A minibinder on the surface of pyrimidine 5'-nucleotidase

The surface that the binder covered on pyrimidine 5'-nucleotidase from leotiomyceta consisted of the edge of a β-strand and the helices and loops flanking it. It offered backbone groups for hydrogen bonding, patches of aliphatic and aromatic side chains, and a scattering of charges. The structures and binding effects described here came from computational prediction, so they are plausible estimates rather than measurements.

Target sequence: MESSGYRGHCQRPILFMDIDNCLYPRNKRVHDIMQDLIDKFFIKHLSLSAGDALMLHQKYYKEYGLAIEGLYRHHKIQPLEFNREVDDALPLDEILEPDPELRRLLERFDKDKVKMWLFTNAHITHGKRVIRLLGVEDCFEGITYCDYTAEELLCKPRPEMFEKAEREAGAPAADQCYFVGR

Starting binder, 66 residues: QPETPFLIFPRKEAQELMADGTYEEVLEEFEEETEEELESALDAIKVVLKHLSPEGREFYLSILKN

Structure prediction before any mutation:
């Protein structure tokens, strides 16, 4: 129950926070494990040598920002199959743990002044898993993610992905939206 | 215990950096700089403020608890 309500108030600006290598630091090496799993996926599903898999993975990352985009476009690989074998196969339970310092940092933001929203190129299962393991799920009002069940993948940096995030978060205007990285 | 400050970008800057492929380079350079200069969470906040656009800095300060 809201005790006072926001009668006559404009909507809050939105702070969009990335998840991977943002809510947890790069020195957790989740990225390195993910890259290995992606290369193994290329080898297995496209019958490539390790060298060719690495080259193609890097090519798709450069061209699309995500390996799954290239796999989907050029090889008809189903995004959920990729997600099951890569993101969902990460040993996150062994790497990530509740992070009180992260929570303290997130709680420095005044939730009455800013809406906290997650904005990730990952699929929802991965995003939820990370914020649950870190113990910060309740710090955010929502999440915009790359929907692996959609007919067309949409992710950053496409303008439509930013527009989707702003719409889902209820942004009052594009110039009221800010994006966080680490 | 390492502390890495957040960078905050207005919409246009975030989209442009991600689109031209320099976003991760900016973040990595900032992380390296902060690792060398920081001794506390307060120092991390000061470094974030140093690297923000005037618009981003004004926003960041406006949304912190007092």
């Amino acid at each position: 129950m809201e005790s006072s309500g926001y009668r006559g108030h404009c909507q809050r600006p939105i702070l969009f926070m990335d998840i991977d290598n943002c809510l947890y630091p790069r020195n957790k090496r989740v990225h390195d494990i993910m890259q290995d799993l992606i290369d193994k996926f290329f080898i297995k599903h496209l019958s490539l040598s390790a060298g060719d898999a690495l080259m193609l993975h890097q090519k798709y990352y450069k061209e699309y920002g995500l390996a799954i985009e290239g796999l989907y476009r050029h090889h008809k690989i189903q995004p959920l199959e990729f997600n099951r074998e890569v993101d969902d196969a990460l040993p996150l339970d062994e790497i990530l743990e509740p992070d009180p310092e992260l929570r303290r940092l997130l709680e420095r933001f005044d939730k009455d002044k800013v809406k906290m929203w997650l904005f990730t190129n990952a699929h929802i299962t991965h995003g939820k898993r990370v914020i649950r393991l870190l113990g910060v799920e309740d710090c955010f009002e929502g999440i915009t993610y790359c929907d692996y069940t959609a007919e067309e993948l949409l992710c950053k940096p496409r303008p439509e992905m930013f527009e989707k995030a702003e719409r889902e978060a209820g942004a009052p205007a594009a110039d009221q939206c800010y994006f966080v990285g680490r | 215990q390492p502390e890495t400050p957040f960078l905050i970008f207005p919409r246009k800057e975030a989209q442009e950096l991600m689109a031209d492929g320099t976003y991760e380079e900016v973040l990595e350079e900032f992380e390296e700089e902060t690792e060398e200069e920081l001794e506390s969470a307060l120092d991390a906040i000061k470094v974030v403020l140093k690297h923000l656009s005037p618009e981003g800095r004004e926003f960041y300060l406006s949304i912190l608890k007092n």

In the starting model, binder L7 and F9 paired through their backbones with target G181 and F179. The binder's first helix lay against target F162 and F179, its second reached R26 and R182, and its third and fourth covered R108, F109 and Y178. Each candidate carried one edit to the binder and was compared with the reference, the best design up to that point.

With F9D, in the binder's strand, computed binding went down. F9 had hydrogen-bonded to the backbone of target F179, whereas the aspartate candidate could not be placed reliably on the target, leaving its contacts unknown. Aspartate is a poor strand former and may have unsettled the pairing.

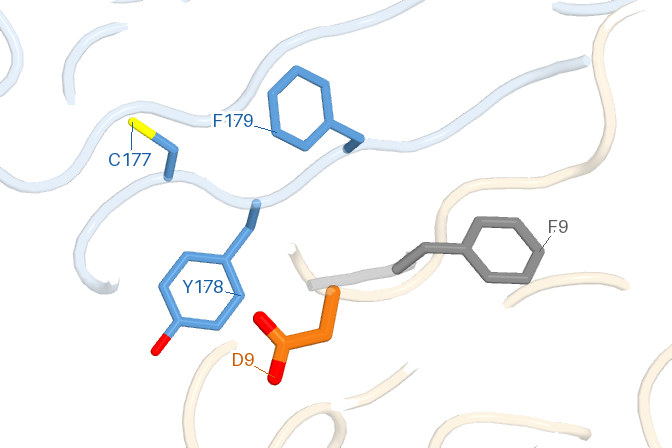
F9D is shown near target C177, Y178 and F179, with the old side chain in gray, the new one in orange and target residues in blue. Only one of the repeated predictions is pictured each time, with dashes for its possible hydrogen bonds; the text follows the consensus of the predictions, so the two can differ.

L42E, in the third helix, was predicted to boost binding. The leucine had made no consistent contact with the target, but the glutamate formed a salt bridge with target R108, and this pairing of opposite charges probably accounted for the gain. Elsewhere, binder R11 picked up a contact with target A174, while binder A19 lost one with target P157. This candidate became the reference.

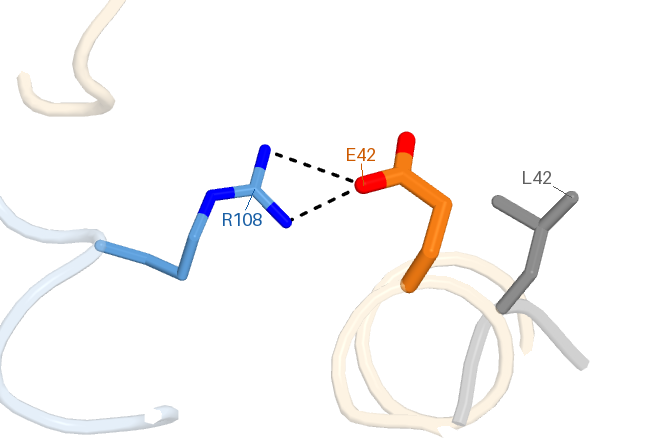
L42E is shown with target R108.

S62Q, in the fourth helix, left predicted affinity about the same. The serine had only grazed target K113, and the glutamine made a hydrogen bond with it involving the backbone. An exposed hydrogen bond competes with water and can be worth little. The edit was not kept.

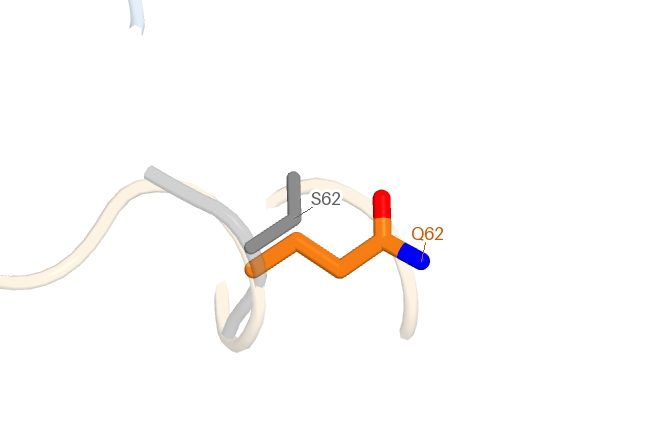
S62Q is shown with no target residue close enough to be drawn.

The candidate with L27I, in the second helix, underperformed in silico. Isoleucine rested against target G181 and R182 as leucine had, but the salt bridge between binder E31 and target R26 disappeared. Isoleucine branches next to the backbone, which may have suited this helix or its packing less well.

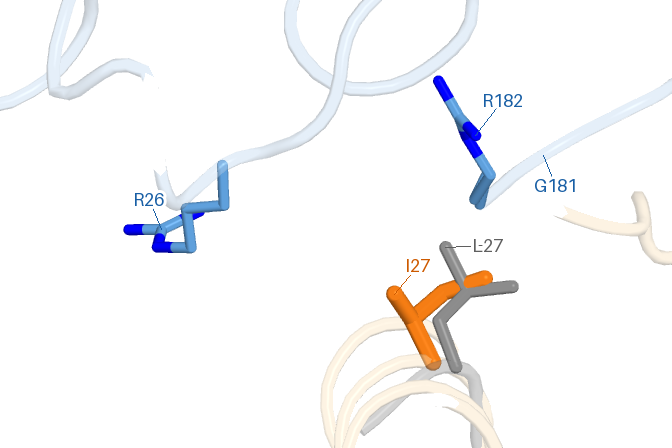
L27I is shown with target R26, G181 and R182.

L27V, at the same position, brought a predicted loss. The shorter valine still touched target G181 but no longer reached R182, and binder E31 again parted from target R26. Both results suggested that leucine's shape mattered beyond its hydrophobicity, and L27 stayed.

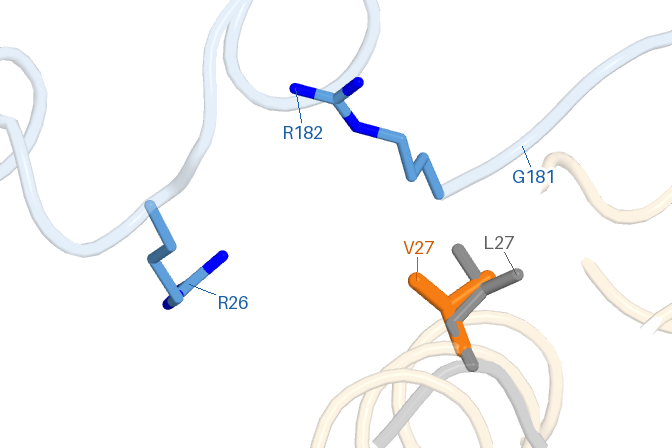
L27V is shown with target R26, G181 and R182.

When M18F was placed in the first helix, predicted affinity fell. Methionine had fitted against target K156, P157 and F162, while phenylalanine kept P157 and F162 but lost K156. A flexible chain probably followed this junction of loop and helix better than a rigid ring could.

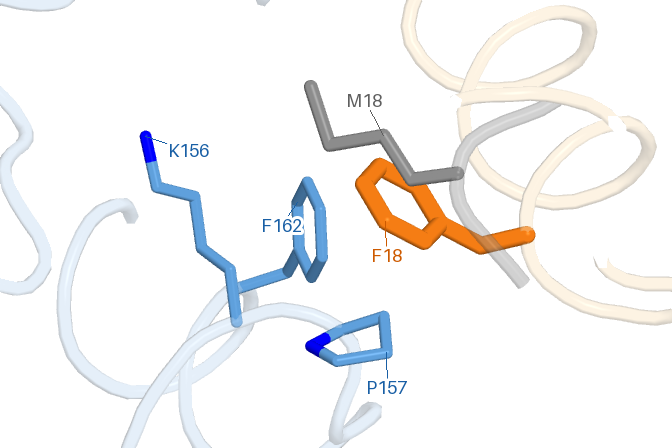
M18F is shown with target K156, P157 and F162.

P2L, in the binder's N-terminal loop, produced a large predicted gain. Proline had lacked a regular partner, whereas leucine lay against target E101, whose side chain offers nonpolar carbons beneath its charged tip. Other contacts appeared too: binder A19 regained target P157, binder I45 met target L105, and binder D43 formed a salt bridge with target R108. Added packing and freedom from proline's backbone constraint may both have helped. The new reference carried P2L and L42E.

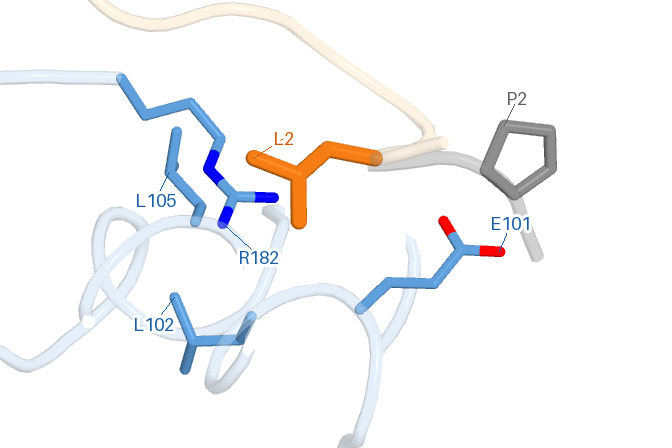
P2L is shown with target E101, L102, L105 and R182.

With I45Q, in the third helix, computed binding held roughly level. Isoleucine's packing against target L105 and R108 gave way to a hydrogen bond from glutamine to R108. Binder I8 also lost touch with target L15, and binder D43 with target R108. The polar contact may have offset these losses, but the reference kept I45.

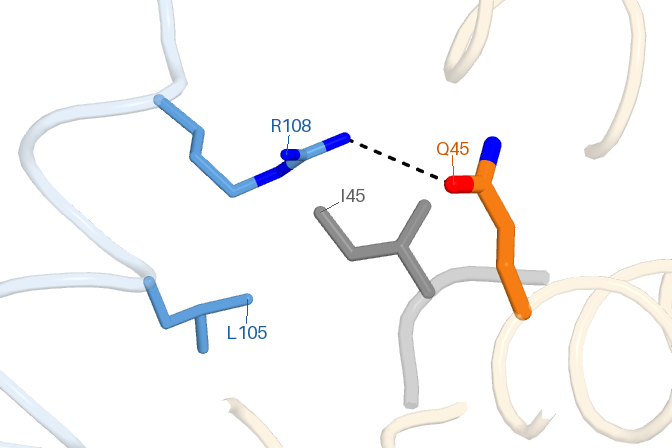
I45Q is shown with target L105 and R108.

T4D, in the N-terminal loop, made predicted affinity fall sharply. Threonine had leaned on target R182, and although aspartate might have been expected to pair with that arginine, it merely brushed target R108. Binder P5 now met target L105 and R182, and binder E24 paired with target R26. Meanwhile, binder I45 came away from target L105 and R108, and binder D43 lost its salt bridge. Such scattered changes suggested that the binder had shifted at the expense of its third helix.

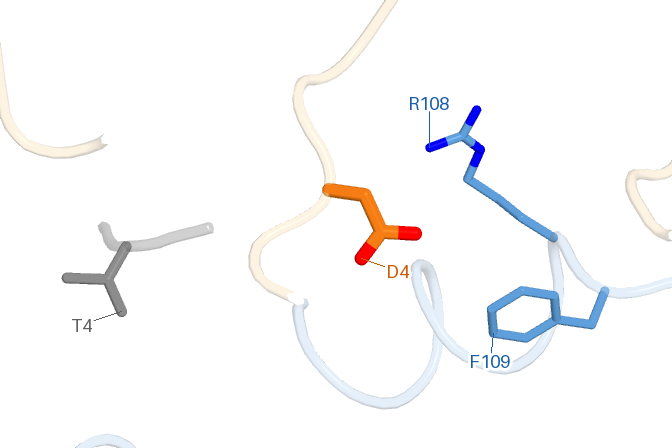
T4D is shown with target R108 and F109, with the old binder laid onto the new pose.

S62Q was tried again, now in the presence of P2L, and was predicted to diminish binding greatly. As before, a glancing contact with target K113 became a hydrogen bond involving the backbone. This time, however, binder A19 lost target P157 and binder D43 lost its salt bridge with target R108, both contacts that had arrived with P2L. The local change did not explain the different outcomes, though the edit may have disturbed an arrangement particular to the newer reference. S62 was retained.

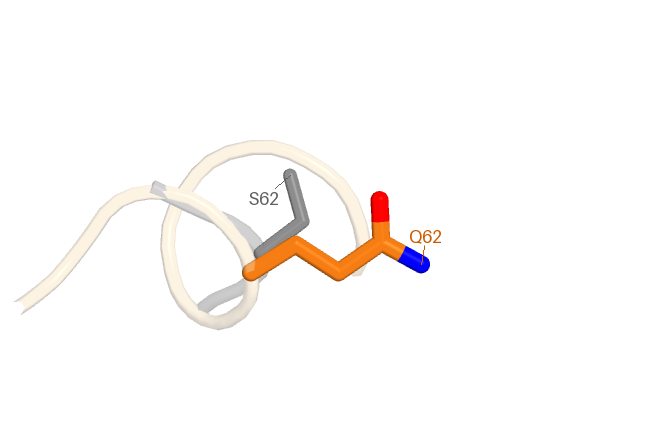
S62Q is shown in the binder carrying P2L, with no target residue near enough to be drawn.

F6M, just before the binder's strand, made no appreciable difference to computed binding. In the reference, phenylalanine touched target L105, V180 and R182. Methionine kept L105 and V180 and exchanged R182 for target M17 and C22, while the salt bridge from binder E31 to target R26 lapsed. This largely nonpolar patch seemed to accept either shape, and the reference was unchanged.

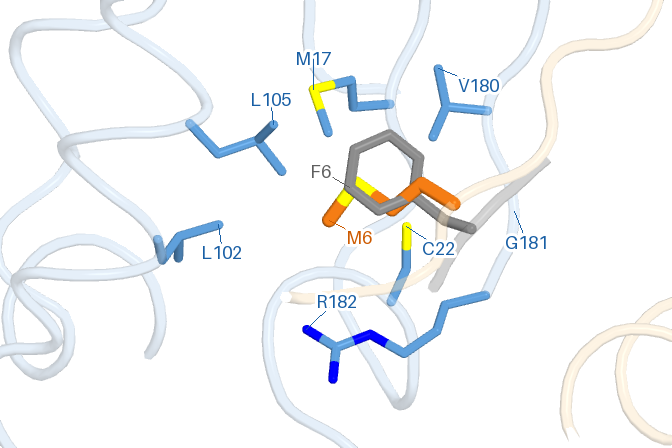
F6M is shown with target M17, C22, L102, L105, V180, G181 and R182.

With G56V, in the fourth helix, predicted affinity rose substantially. Glycine had made no lasting contact, whereas valine reached target Y178, a ring also contacted by binder I8, P10 and F59. Valine probably filled spare room beside the ring, and replacing glycine may have steadied the helix. Farther away, hydrogen bonds involving the backbone linked binder L2 to target R182 and binder A41 to target E101, and A41 also met target R104. Binder D43 lost its salt bridge with target R108, and binder L64 its hydrogen bond to target K113. G56V joined P2L and L42E in the reference.

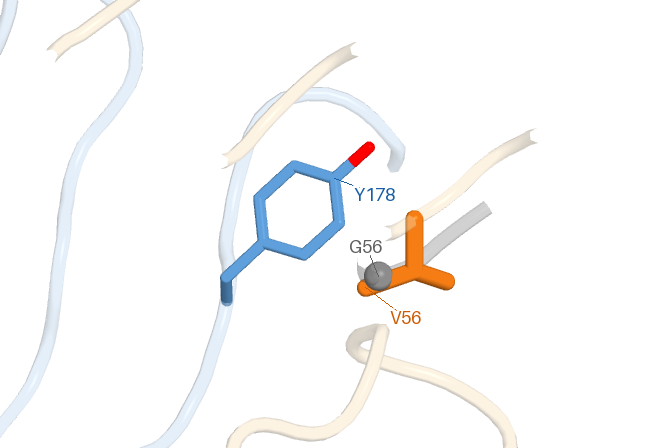
G56V is shown with target Y178.

The L27K candidate underperformed that reference in silico. Lysine preserved the packing against target G181 and R182 and even added a hydrogen bond to the R182 backbone. However, binder L2 lost its contacts with target L102 and R182, and binder I8 lost target L15. As with isoleucine and valine, replacing this leucine appeared to cost contacts elsewhere.

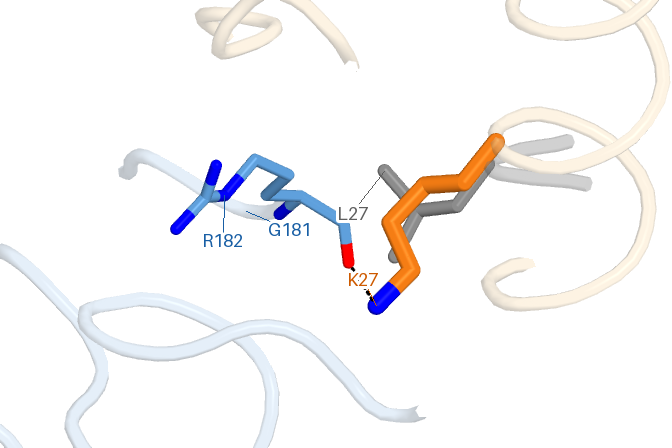
L27K is shown with target G181 and R182.

E31K reversed a charge in the second helix, with neither a clear predicted gain nor a loss. Glutamate's salt bridge with target R26 vanished, and lysine found no stable partner. The bridge therefore seemed dispensable, so its loss alone was unlikely to explain the results for L27I and L27V. The edit was not carried forward.

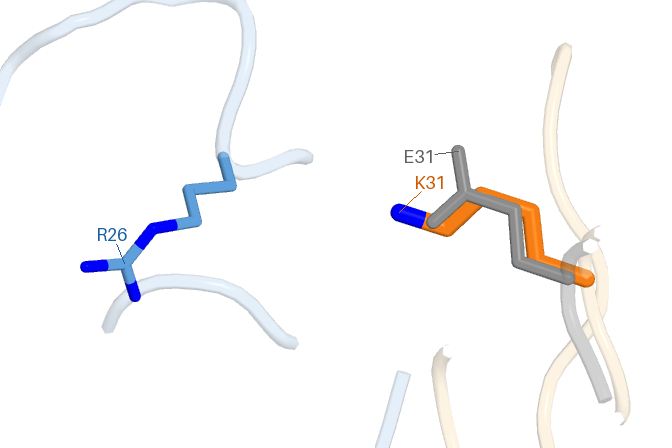
E31K is shown with target R26.

After F6Y, computed binding stayed about where it was. Tyrosine kept phenylalanine's contacts with target L105, V180 and R182, but not those it made in this reference with target M17 and C22. Binder T4 also lost target R182, and binder I8 lost target L15. Phenylalanine, methionine and tyrosine all covered target L105 and V180, which may have been the main job of this position. F6 remained.

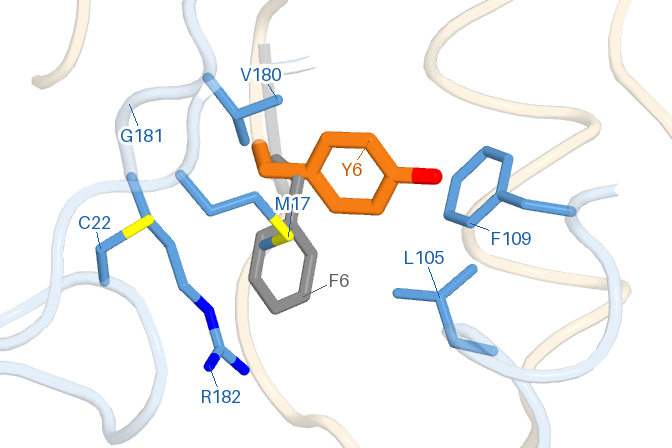
F6Y is shown with target M17, C22, L105, F109, V180, G181 and R182.

The best design overall combined P2L, L42E and G56V. It far outperformed the starting binder in silico, and its interface was predicted with confidence.

Final binder sequence: QLETPFLIFPRKEAQELMADGTYEEVLEEFEEETEEELESAEDAIKVVLKHLSPEVREFYLSILKN

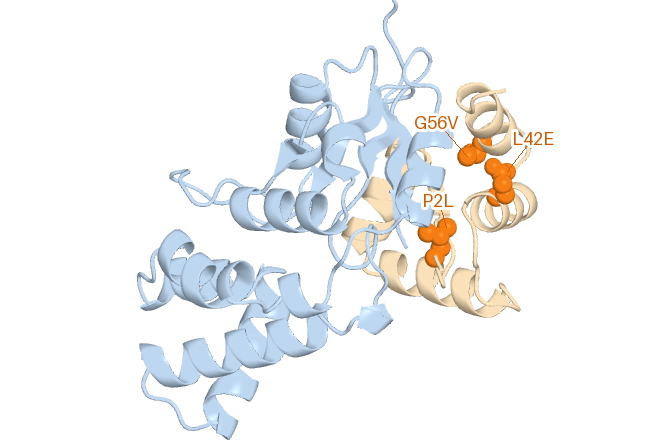
The whole final complex is shown with the target in pale blue, the binder in pale orange and the side chains that differ from the start as orange spheres.

The predictions favored a binder that paired its strand with target F179 and G181 through L7 and F9, and packed side chains on either side. In the final model, binder R11 bridged to target E166, while binder F59, Y60 and I63 to K65 covered the region around target Y178, F109 and R108, although no edit tested these residues. The largest predicted gains came from nonpolar side chains at previously unengaged positions: leucine at binder position 2, against target E101 and L102, and valine at 56, against target Y178. Glutamate at binder position 42, facing target R108, was also favored.

Elsewhere on the binder, the predictions preferred flexible methionine to phenylalanine at 18, and leucine to isoleucine, valine or lysine at 27. They tolerated methionine or tyrosine at 6, lysine at 31 and glutamine at 45. They argued against aspartate at 4 or 9, and against glutamine at 62 once L2 was present. On this surface, an added hydrogen bond was not enough to raise predicted affinity, and the favored edits added packing or a complementary charge while leaving the strand pairing intact.